Interviewer: Which surface does this minibinder cover? The target is a JAB domain-containing protein from Pseudomonadota.

Target: MMSFQLAAKQHALEQAPKESCGIVVNDEYYPCLNIADTPEDNFSIHPKDFLRARSKGKLQYIVHSHPLGQPVSEPDIIACKNTKIKWYIYLNTTDEWLIINP

Starting binder: NKMTEKEEAKENFEYLLRLLQNTSDANGGKVSKKIFEAYIEGMKEALSKIKGKNAEKLDEMLERYKKESEGLDEEEMEAIREAVKEYFQ

Structure prediction before any mutation:
């Protein structure tokens, strides 16, 4: 398990029952505020946190959690394609990682 | 690998648009005023690293959308996307 996954898992556990979100820049996880109107069901990365992390280098991955262990959904697949980068999804209930390629 | 300030600003701006689109898609094609305002401010911050007539026009357009809109619907999202394409080309 890569070091960014450890930090992202810790963030996901802290944020439950809300979805956690963040980005990976230069192999480092940067937690972001989830500003979605229904953050237990969705995530929306606060743009201030995104830009702060982006100032550190190249964007590699987007990471978010499913606190109830939901599998990858069709909306997740479409959203990942729209971002054109790989996504990591942490499942709080099973301690598993899912990967979506764009 | 060093990107120019313009290239970095364009890349960051485009990513914010993609993230905003995802938020819209997750909410039936709509974006609440709270989220919309946060994203407009982020886009203006991304553009603040470049100065010029095109960047200034885009900044003014984004400020008008922020003042005039009570959130974004699907038509407003497409209008922003099209305006951005015009200014970067």
């Amino acid at each position: 398990m890569m070091s960014f996954q450890l930090a992202a898992k810790q963030h996901a556990l802290e944020q439950a029952p809300k979805e956690s979100c963040g980005i990976v820049v230069n192999d480092e996880y940067y937690p972001c505020l989830n500003i979605a109107d229904t953050p237990e069901d969705n995530f929306s990365i606060h743009p201030k946190d995104f830009l702060r992390a982006r100032s550190k280098g190249k964007l590699q991955y987007i990471v978010h959690s499913h606190p109830l262990g939901q599998p990858v959904s069709e909306p997740d697949i479409i959203a990942c394609k729209n971002t054109k980068i790989k996504w990591y999804i942490y499942l709080n209930t099973t301690d598993e990682w899912l990967i979506i390629n764009p | 690998n060093k990107m120019t300030e313009k290239e970095e600003a364009k890349e960051n701006f485009e990513y914010l648009l993609r993230l905003l689109q995802n938020t819209s898609d997750a909410n039936g094609g709509k974006v609440s005023k709270k989220i919309f305002e946060a994203y407009i401010e982020g886009m203006k911050e991304a553009l603040s690293k470049i100065k010029g007539k095109n960047a200034e026009k885009l900044d003014e357009m984004l400020e008008r959308y922020k003042k005039e809109s009570e959130g974004l619907d699907e038509e407003e999202m497409e209008a922003i996307r099209e305006a951005v394409k015009e200014y970067f080309q």

Designer: Its first helix lies across target Pro47, Phe50, Leu51 and Arg54, reaching Ala79 and Asn82. Its second meets the target loop running from Ile35 to Ile45. All structures and binding effects here are computed estimates, untested by experiment.

Interviewer: With that binder as the reference, what does T23V/K34S/E45M do?

Designer: Binder Thr23 hydrogen-bonds to target Ser44. On the second helix, Lys34 bonds to the target's Ile35 backbone and Asp37, while Glu45 rests on target Leu51. Computed binding holds steady. Val23 and Ser34 only graze the target, and Met45 shifts to its Lys48, so those polar bonds seem dispensable.

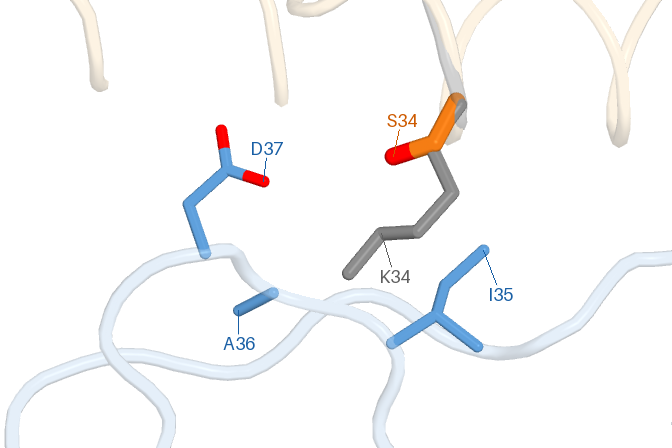
K34S near target Ile35, Ala36 and Asp37, with the old side chain gray, the new orange and target residues blue. These views use one predicted model apiece and draw its polar contacts as dashes; the text follows the consensus of the predictions, so the two can differ.

Interviewer: What about L19K/Q21S/A38F?

Designer: On the first helix, Leu19 sits against target Phe50 and Gln21 brushes target Asn82; on the second, Ala38 meets target Pro47. The predicted loss is large. Phe38 adds target Ile35 and His46 and Ser21 makes no lasting contact, but Lys19 leaves Phe50. Charge beside that hydrophobic ring is a plausible culprit, though not isolated here.

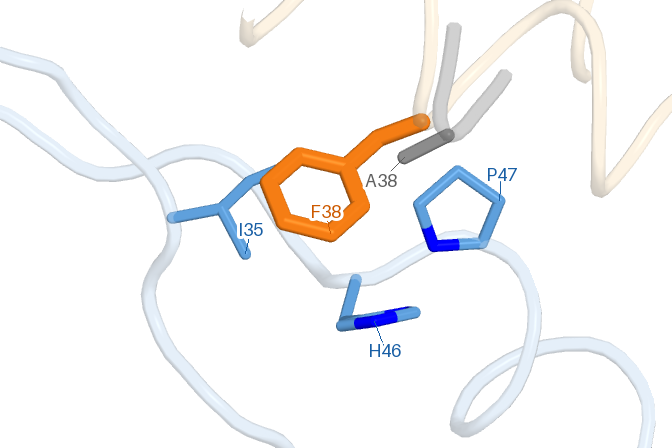
A38F with target Ile35, His46 and Pro47.

Interviewer: And R18V alone?

Designer: Arg18, on the first helix, touches target Asn82 and the like-charged Lys84. Predicted binding is essentially unchanged. Val18 lies against target Ala79, Asn82 and Thr83, and binder Asn22 switches hydrogen-bond partners, so arginine appears unnecessary.

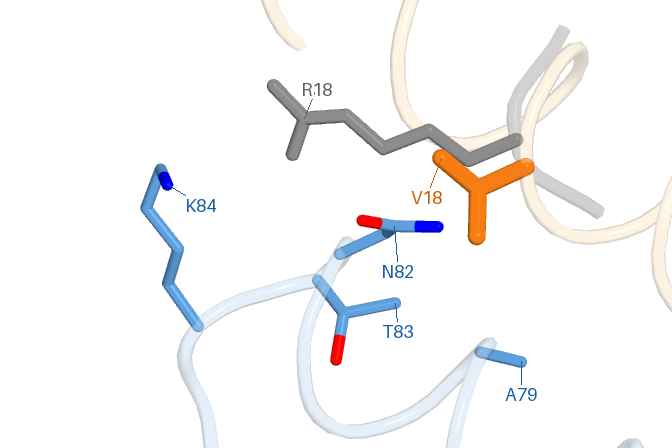
R18V among target Ala79, Asn82, Thr83 and Lys84.

Interviewer: How does Y15L fare?

Designer: Tyr15, also on the first helix, covers target Phe50 and Leu59. There is no clear predicted gain or loss. Leucine keeps only Phe50, suggesting that an aromatic ring is optional.

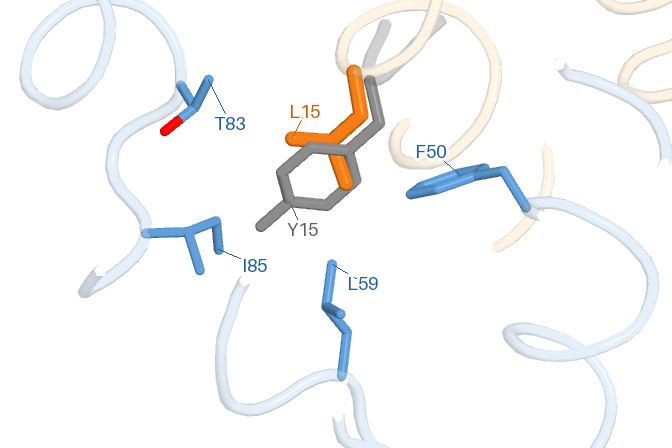
Y15L with target Phe50, Leu59, Thr83 and Ile85.

Interviewer: What happens with S24W?

Designer: Ser24 is on the first helix, without a stable target contact. The mutation is predicted to boost binding, and this variant becomes the reference. Trp24 makes no stable contact either, so the interface offers no explanation.

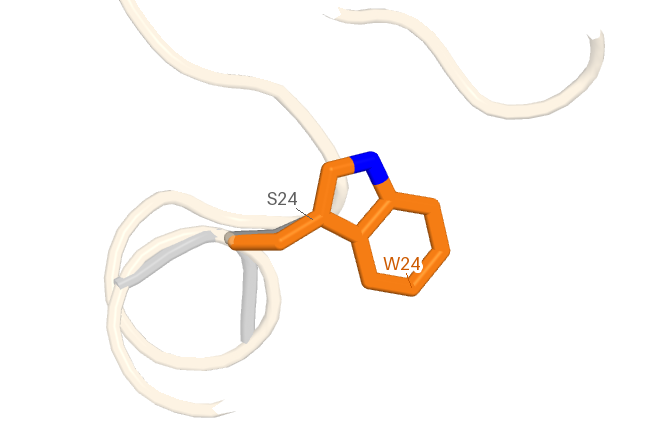
S24W, with no target residue near enough to draw.

Interviewer: With Trp24 in place, what of N12M/L19M/N22S?

Designer: All are in the first helix. Asn12 touches target Leu51 and hydrogen-bonds to Arg54, Leu19 meets target Phe50, and Asn22 bonds to target Ala79 and Asn82. Computed binding goes down sharply. Met19 keeps Phe50 and adds target Ile45, but Met12 and Ser22 lose the hydrogen bonds. That may be the cost, though the effects cannot be separated.

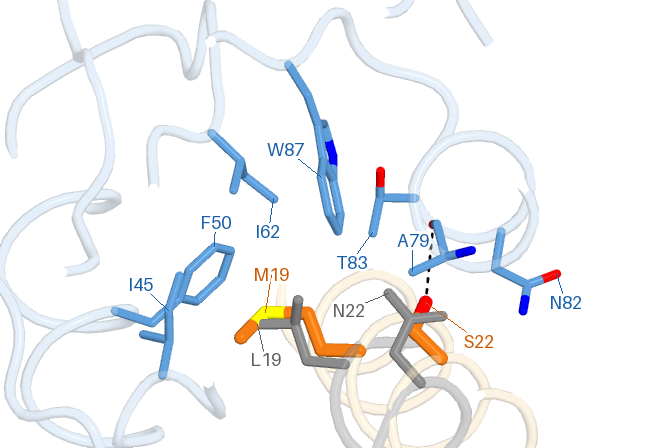
N22S and L19M near target Ile45, Phe50, Ala79 and Asn82.

Interviewer: And E11W/N22M/E45W?

Designer: Glu11, on the first helix, forms a salt bridge with target Arg54. Asn22 bonds to target Ala79 and Asn82, and Glu45 touches target Leu51. This gives a predicted loss. Trp11 covers target Phe50, Arg54 and Leu59, Met22 reaches target Phe43 and Trp87, and Trp45 stays on Leu51. However, the salt bridge and binder Asn12's bond to Arg54 vanish, and nonpolar contact may not compensate.

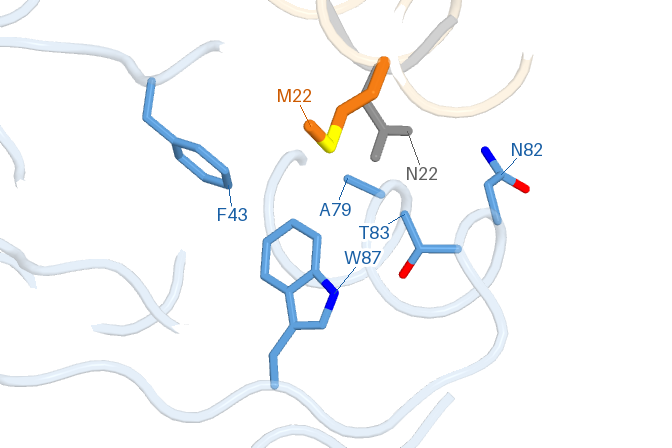
N22M with target Phe43, Ala79, Asn82, Thr83 and Trp87.

Interviewer: What does Y39R do?

Designer: Tyr39, on the second helix, hydrogen-bonds to the target's Ile45 backbone and leans on Pro47. It is predicted to diminish binding greatly. Arginine keeps both contacts and takes a bond to target Ser44, which binder Thr23 loses. Contacts explain little here; perhaps a flexible, charged chain fits worse than a rigid ring.

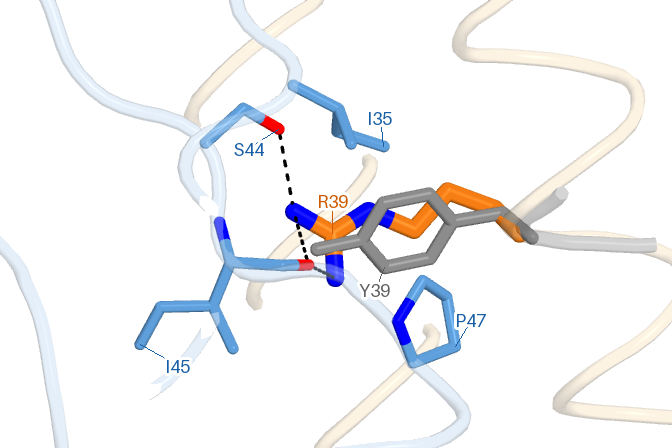
Y39R with target Ile35, Ser44, Ile45 and Pro47.

Interviewer: How about E8I/L16Y/K34H?

Designer: On the first helix, Glu8 skims target Arg54 and Leu16 nestles among target Pro47, Phe50 and Leu51. Lys34 bonds to target Ile35 and Asp37. A large predicted loss follows, with no reliable binding arrangement to inspect. Tyrosine might crowd the space leucine fills, but that is conjecture.

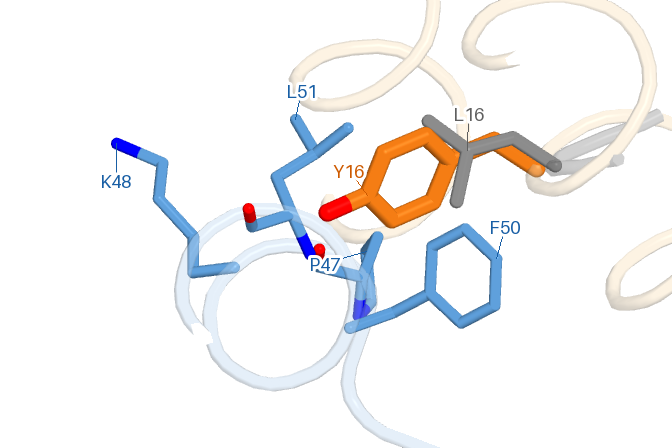
L16Y, laid onto the earlier design's pose, with target Pro47, Lys48, Phe50 and Leu51.

Interviewer: And Y15F/K34S/Y65I?

Designer: Tyr15 covers target Phe50 and Leu59, Lys34 pairs with target Asp37, and Tyr65, on the third helix, lies off the interface. Computed binding barely moves. Phe15 extends to target Ile62, Thr83 and Ile85, while binder Leu19 slips off Phe50, perhaps offsetting that. Neither Ser34 nor Ile65 engages the target.

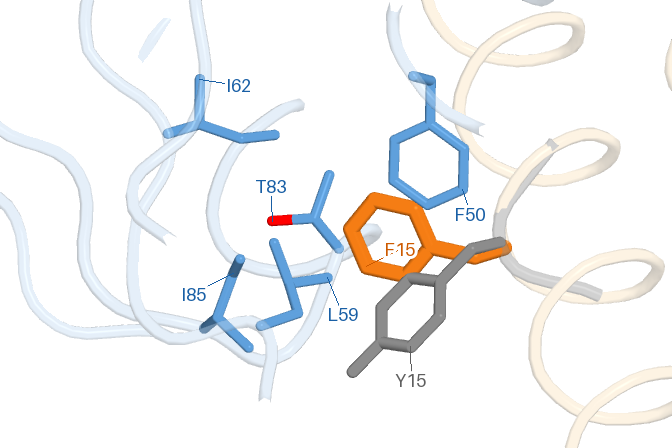
Y15F among target Phe50, Leu59, Ile62, Thr83 and Ile85.

Interviewer: What comes of N22W/A38F/G42E?

Designer: Asn22 bonds to target Ala79 and Asn82. On the second helix, Ala38 meets target Pro47, and Gly42 grazes Pro47 and Leu51. Computed binding goes down. Trp22 reaches target Phe50 and Thr83, Phe38 adds target Ile35 and His46, and Glu42 meets target Pro47 and Lys48. The combined bulk may displace the first helix, since binder Leu16 leaves Pro47 and Asn12 loses its Arg54 bond.

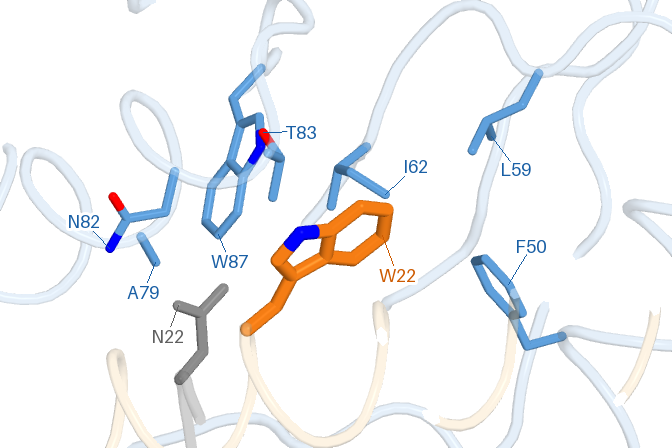
N22W near target Phe50, Ala79, Asn82 and Thr83.

Interviewer: What about S32F/K34R/E45N?

Designer: Ser32, in the loop between the interface helices, hydrogen-bonds to target Asp37. Lys34 forms a salt bridge there too, and Glu45 touches target Leu51. The variant is predicted to diminish binding. Phe32 merely rests against Asp37, Arg34 keeps just the bond to target Ile35, and Asn45 stays on Leu51. Since losing the salt bridge was tolerated earlier, leaving Asp37 without any polar partner may be the problem.

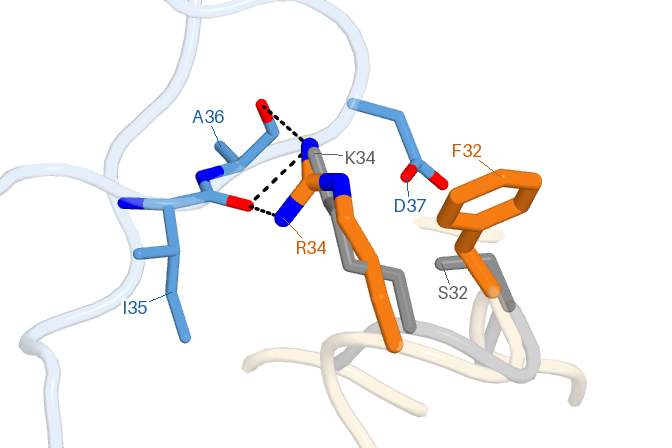
K34R and S32F with target Ile35, Ala36 and Asp37.

Interviewer: And Y15E/R18K/N22D?

Designer: Tyr15 covers target Phe50 and Leu59, Arg18 lies by target Asn82 and Lys84, and Asn22 bonds to target Ala79 and Asn82. Predicted binding stays level. Lys18 and Asp22 bond to Asn82. Glu15 retains tyrosine's partners and forms a salt bridge with target Arg54, which may be why charge is acceptable there.

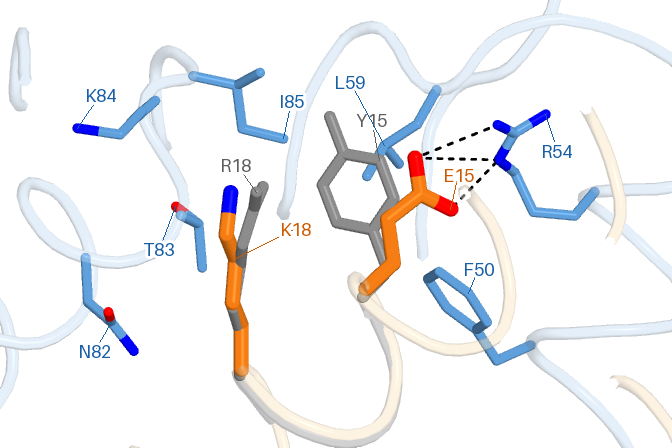
Y15E and R18K near target Phe50, Arg54, Leu59 and Asn82.

Interviewer: How does R18L/D25S/A38M turn out?

Designer: Arg18 sits by target Asn82 and Lys84, Asp25 on the first helix has no regular partner, and Ala38 meets target Pro47. It brings a predicted gain and becomes the reference. Leu18 lies on target Asn82 and Thr83, Ser25 brushes target Pro75, and Met38 spans target Ile35, His46 and Pro47, while binder Asn22 loses its hydrogen bonds. Fuller packing and less charge repulsion may help, but valine also removed that charge without benefit, and no mutation can take sole credit.

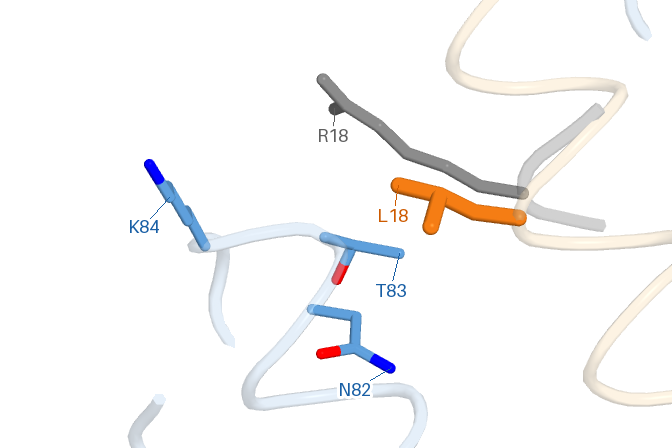
R18L with target Asn82, Thr83 and Lys84.

Interviewer: From there, what does E8L/N12L/Y39R do?

Designer: Glu8 skims target Arg54, Asn12 bonds to it, and Tyr39 holds the target's Ile45 backbone and Pro47. Computed binding goes down steeply. The binder shifts: Leu8 and Leu12 meet target Leu51, and Arg39 turns toward target Ile35 and Asp37. Y39R was damaging alone, so it probably contributes.

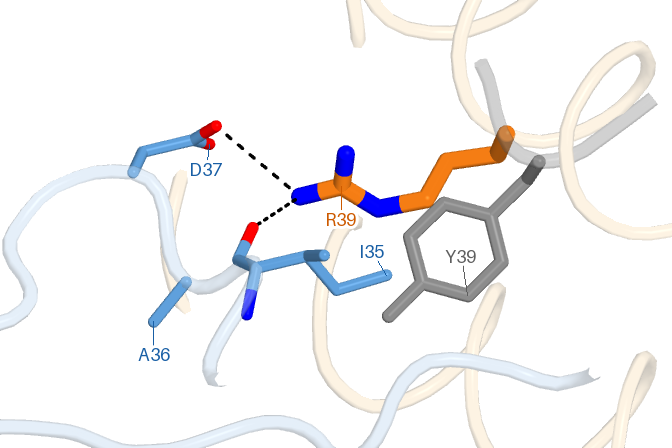
Y39R, with the old binder laid onto the new pose, beside target Ile35, Ala36 and Asp37.

Interviewer: And N12L/L19V/A26S?

Designer: Asn12 bonds to target Arg54, Leu19 contacts target Ile45 and Phe50, and Ala26, on the first helix, grazes target Asn42 and Pro75. The predicted loss is severe, and the binder finds no convincing placement. Leucine cannot supply asparagine's hydrogen bond and valine has less reach than leucine; either could matter.

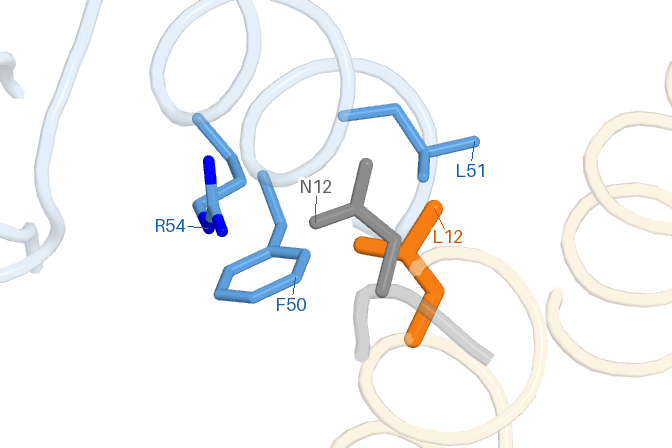
N12L with target Phe50, Leu51 and Arg54.

Interviewer: What about K10E?

Designer: Lys10, on the first helix, has no persistent target contact. Computed binding stays about the same. Glu10 has none either, which probably explains why reversing the charge matters little.

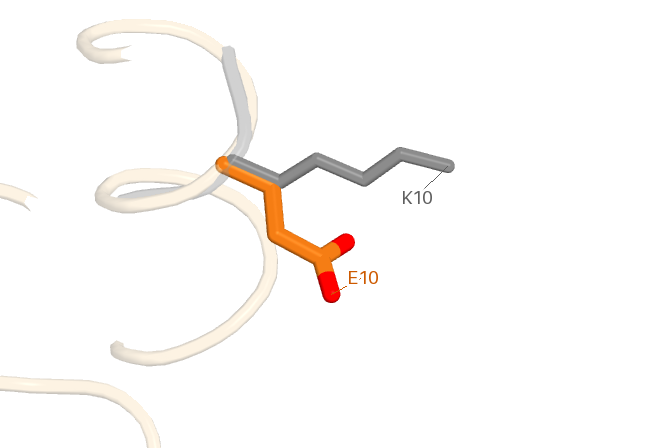
K10E, with no target residue within drawing range.

Interviewer: And L19E?

Designer: Leu19 rests on target Ile45 and Phe50. This mutation is predicted to diminish binding drastically. Glutamate abandons both and scarcely reaches target Thr83. With the lysine variant, this suggests that the hydrophobic patch suits neither charge.

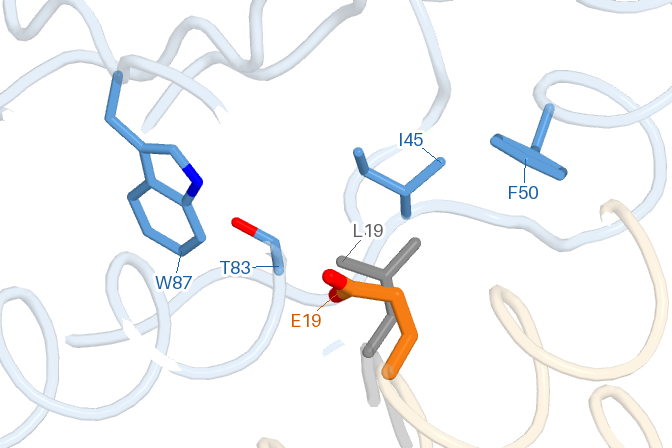
L19E with target Ile45, Phe50, Thr83 and Trp87.

Interviewer: Which design comes out best overall?

Designer: The one carrying R18L/S24W/D25S/A38M, with a confidently modelled interface and a large predicted gain over the start.

Its sequence: NKMTEKEEAKENFEYLLLLLQNTWSANGGKVSKKIFEMYIEGMKEALSKIKGKNAEKLDEMLERYKKESEGLDEEEMEAIREAVKEYFQ

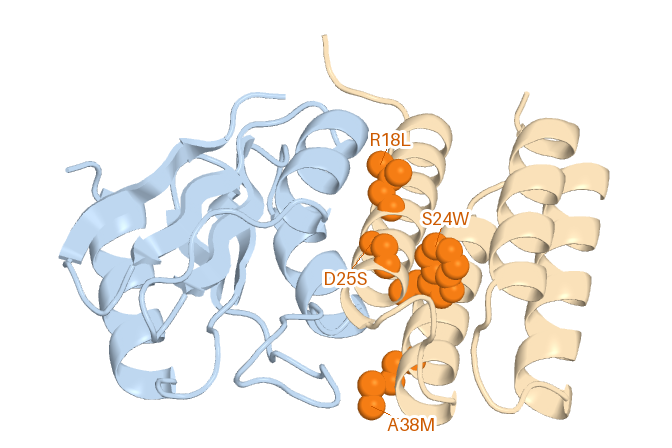
The final complex, target pale blue and binder pale orange, with side chains that differ from the start as orange spheres.

Interviewer: So what does this target want from a binder?

Designer: The predictions favor a hydrophobic center over target Ile45, Pro47, Phe50 and Leu51, supplied by binder Leu16, Leu19 and Tyr39. The single mutations make the firmest case for Leu19 and for Tyr39, which also bonds to the target backbone.

At the edges, they favor polar partners: binder Glu11 and Asn12 for target Arg54, and binder Ser32 for target Asp37, although these were changed only in combinations. Leu18, Ser25 and Met38 are favored as a set, and Trp24 for reasons unknown. Binder positions 10 and 15 look permissive, and Lys34 replaceable.

They argue against charge at binder position 19, arginine at 39, and trading the bonds to target Arg54 for hydrophobic bulk.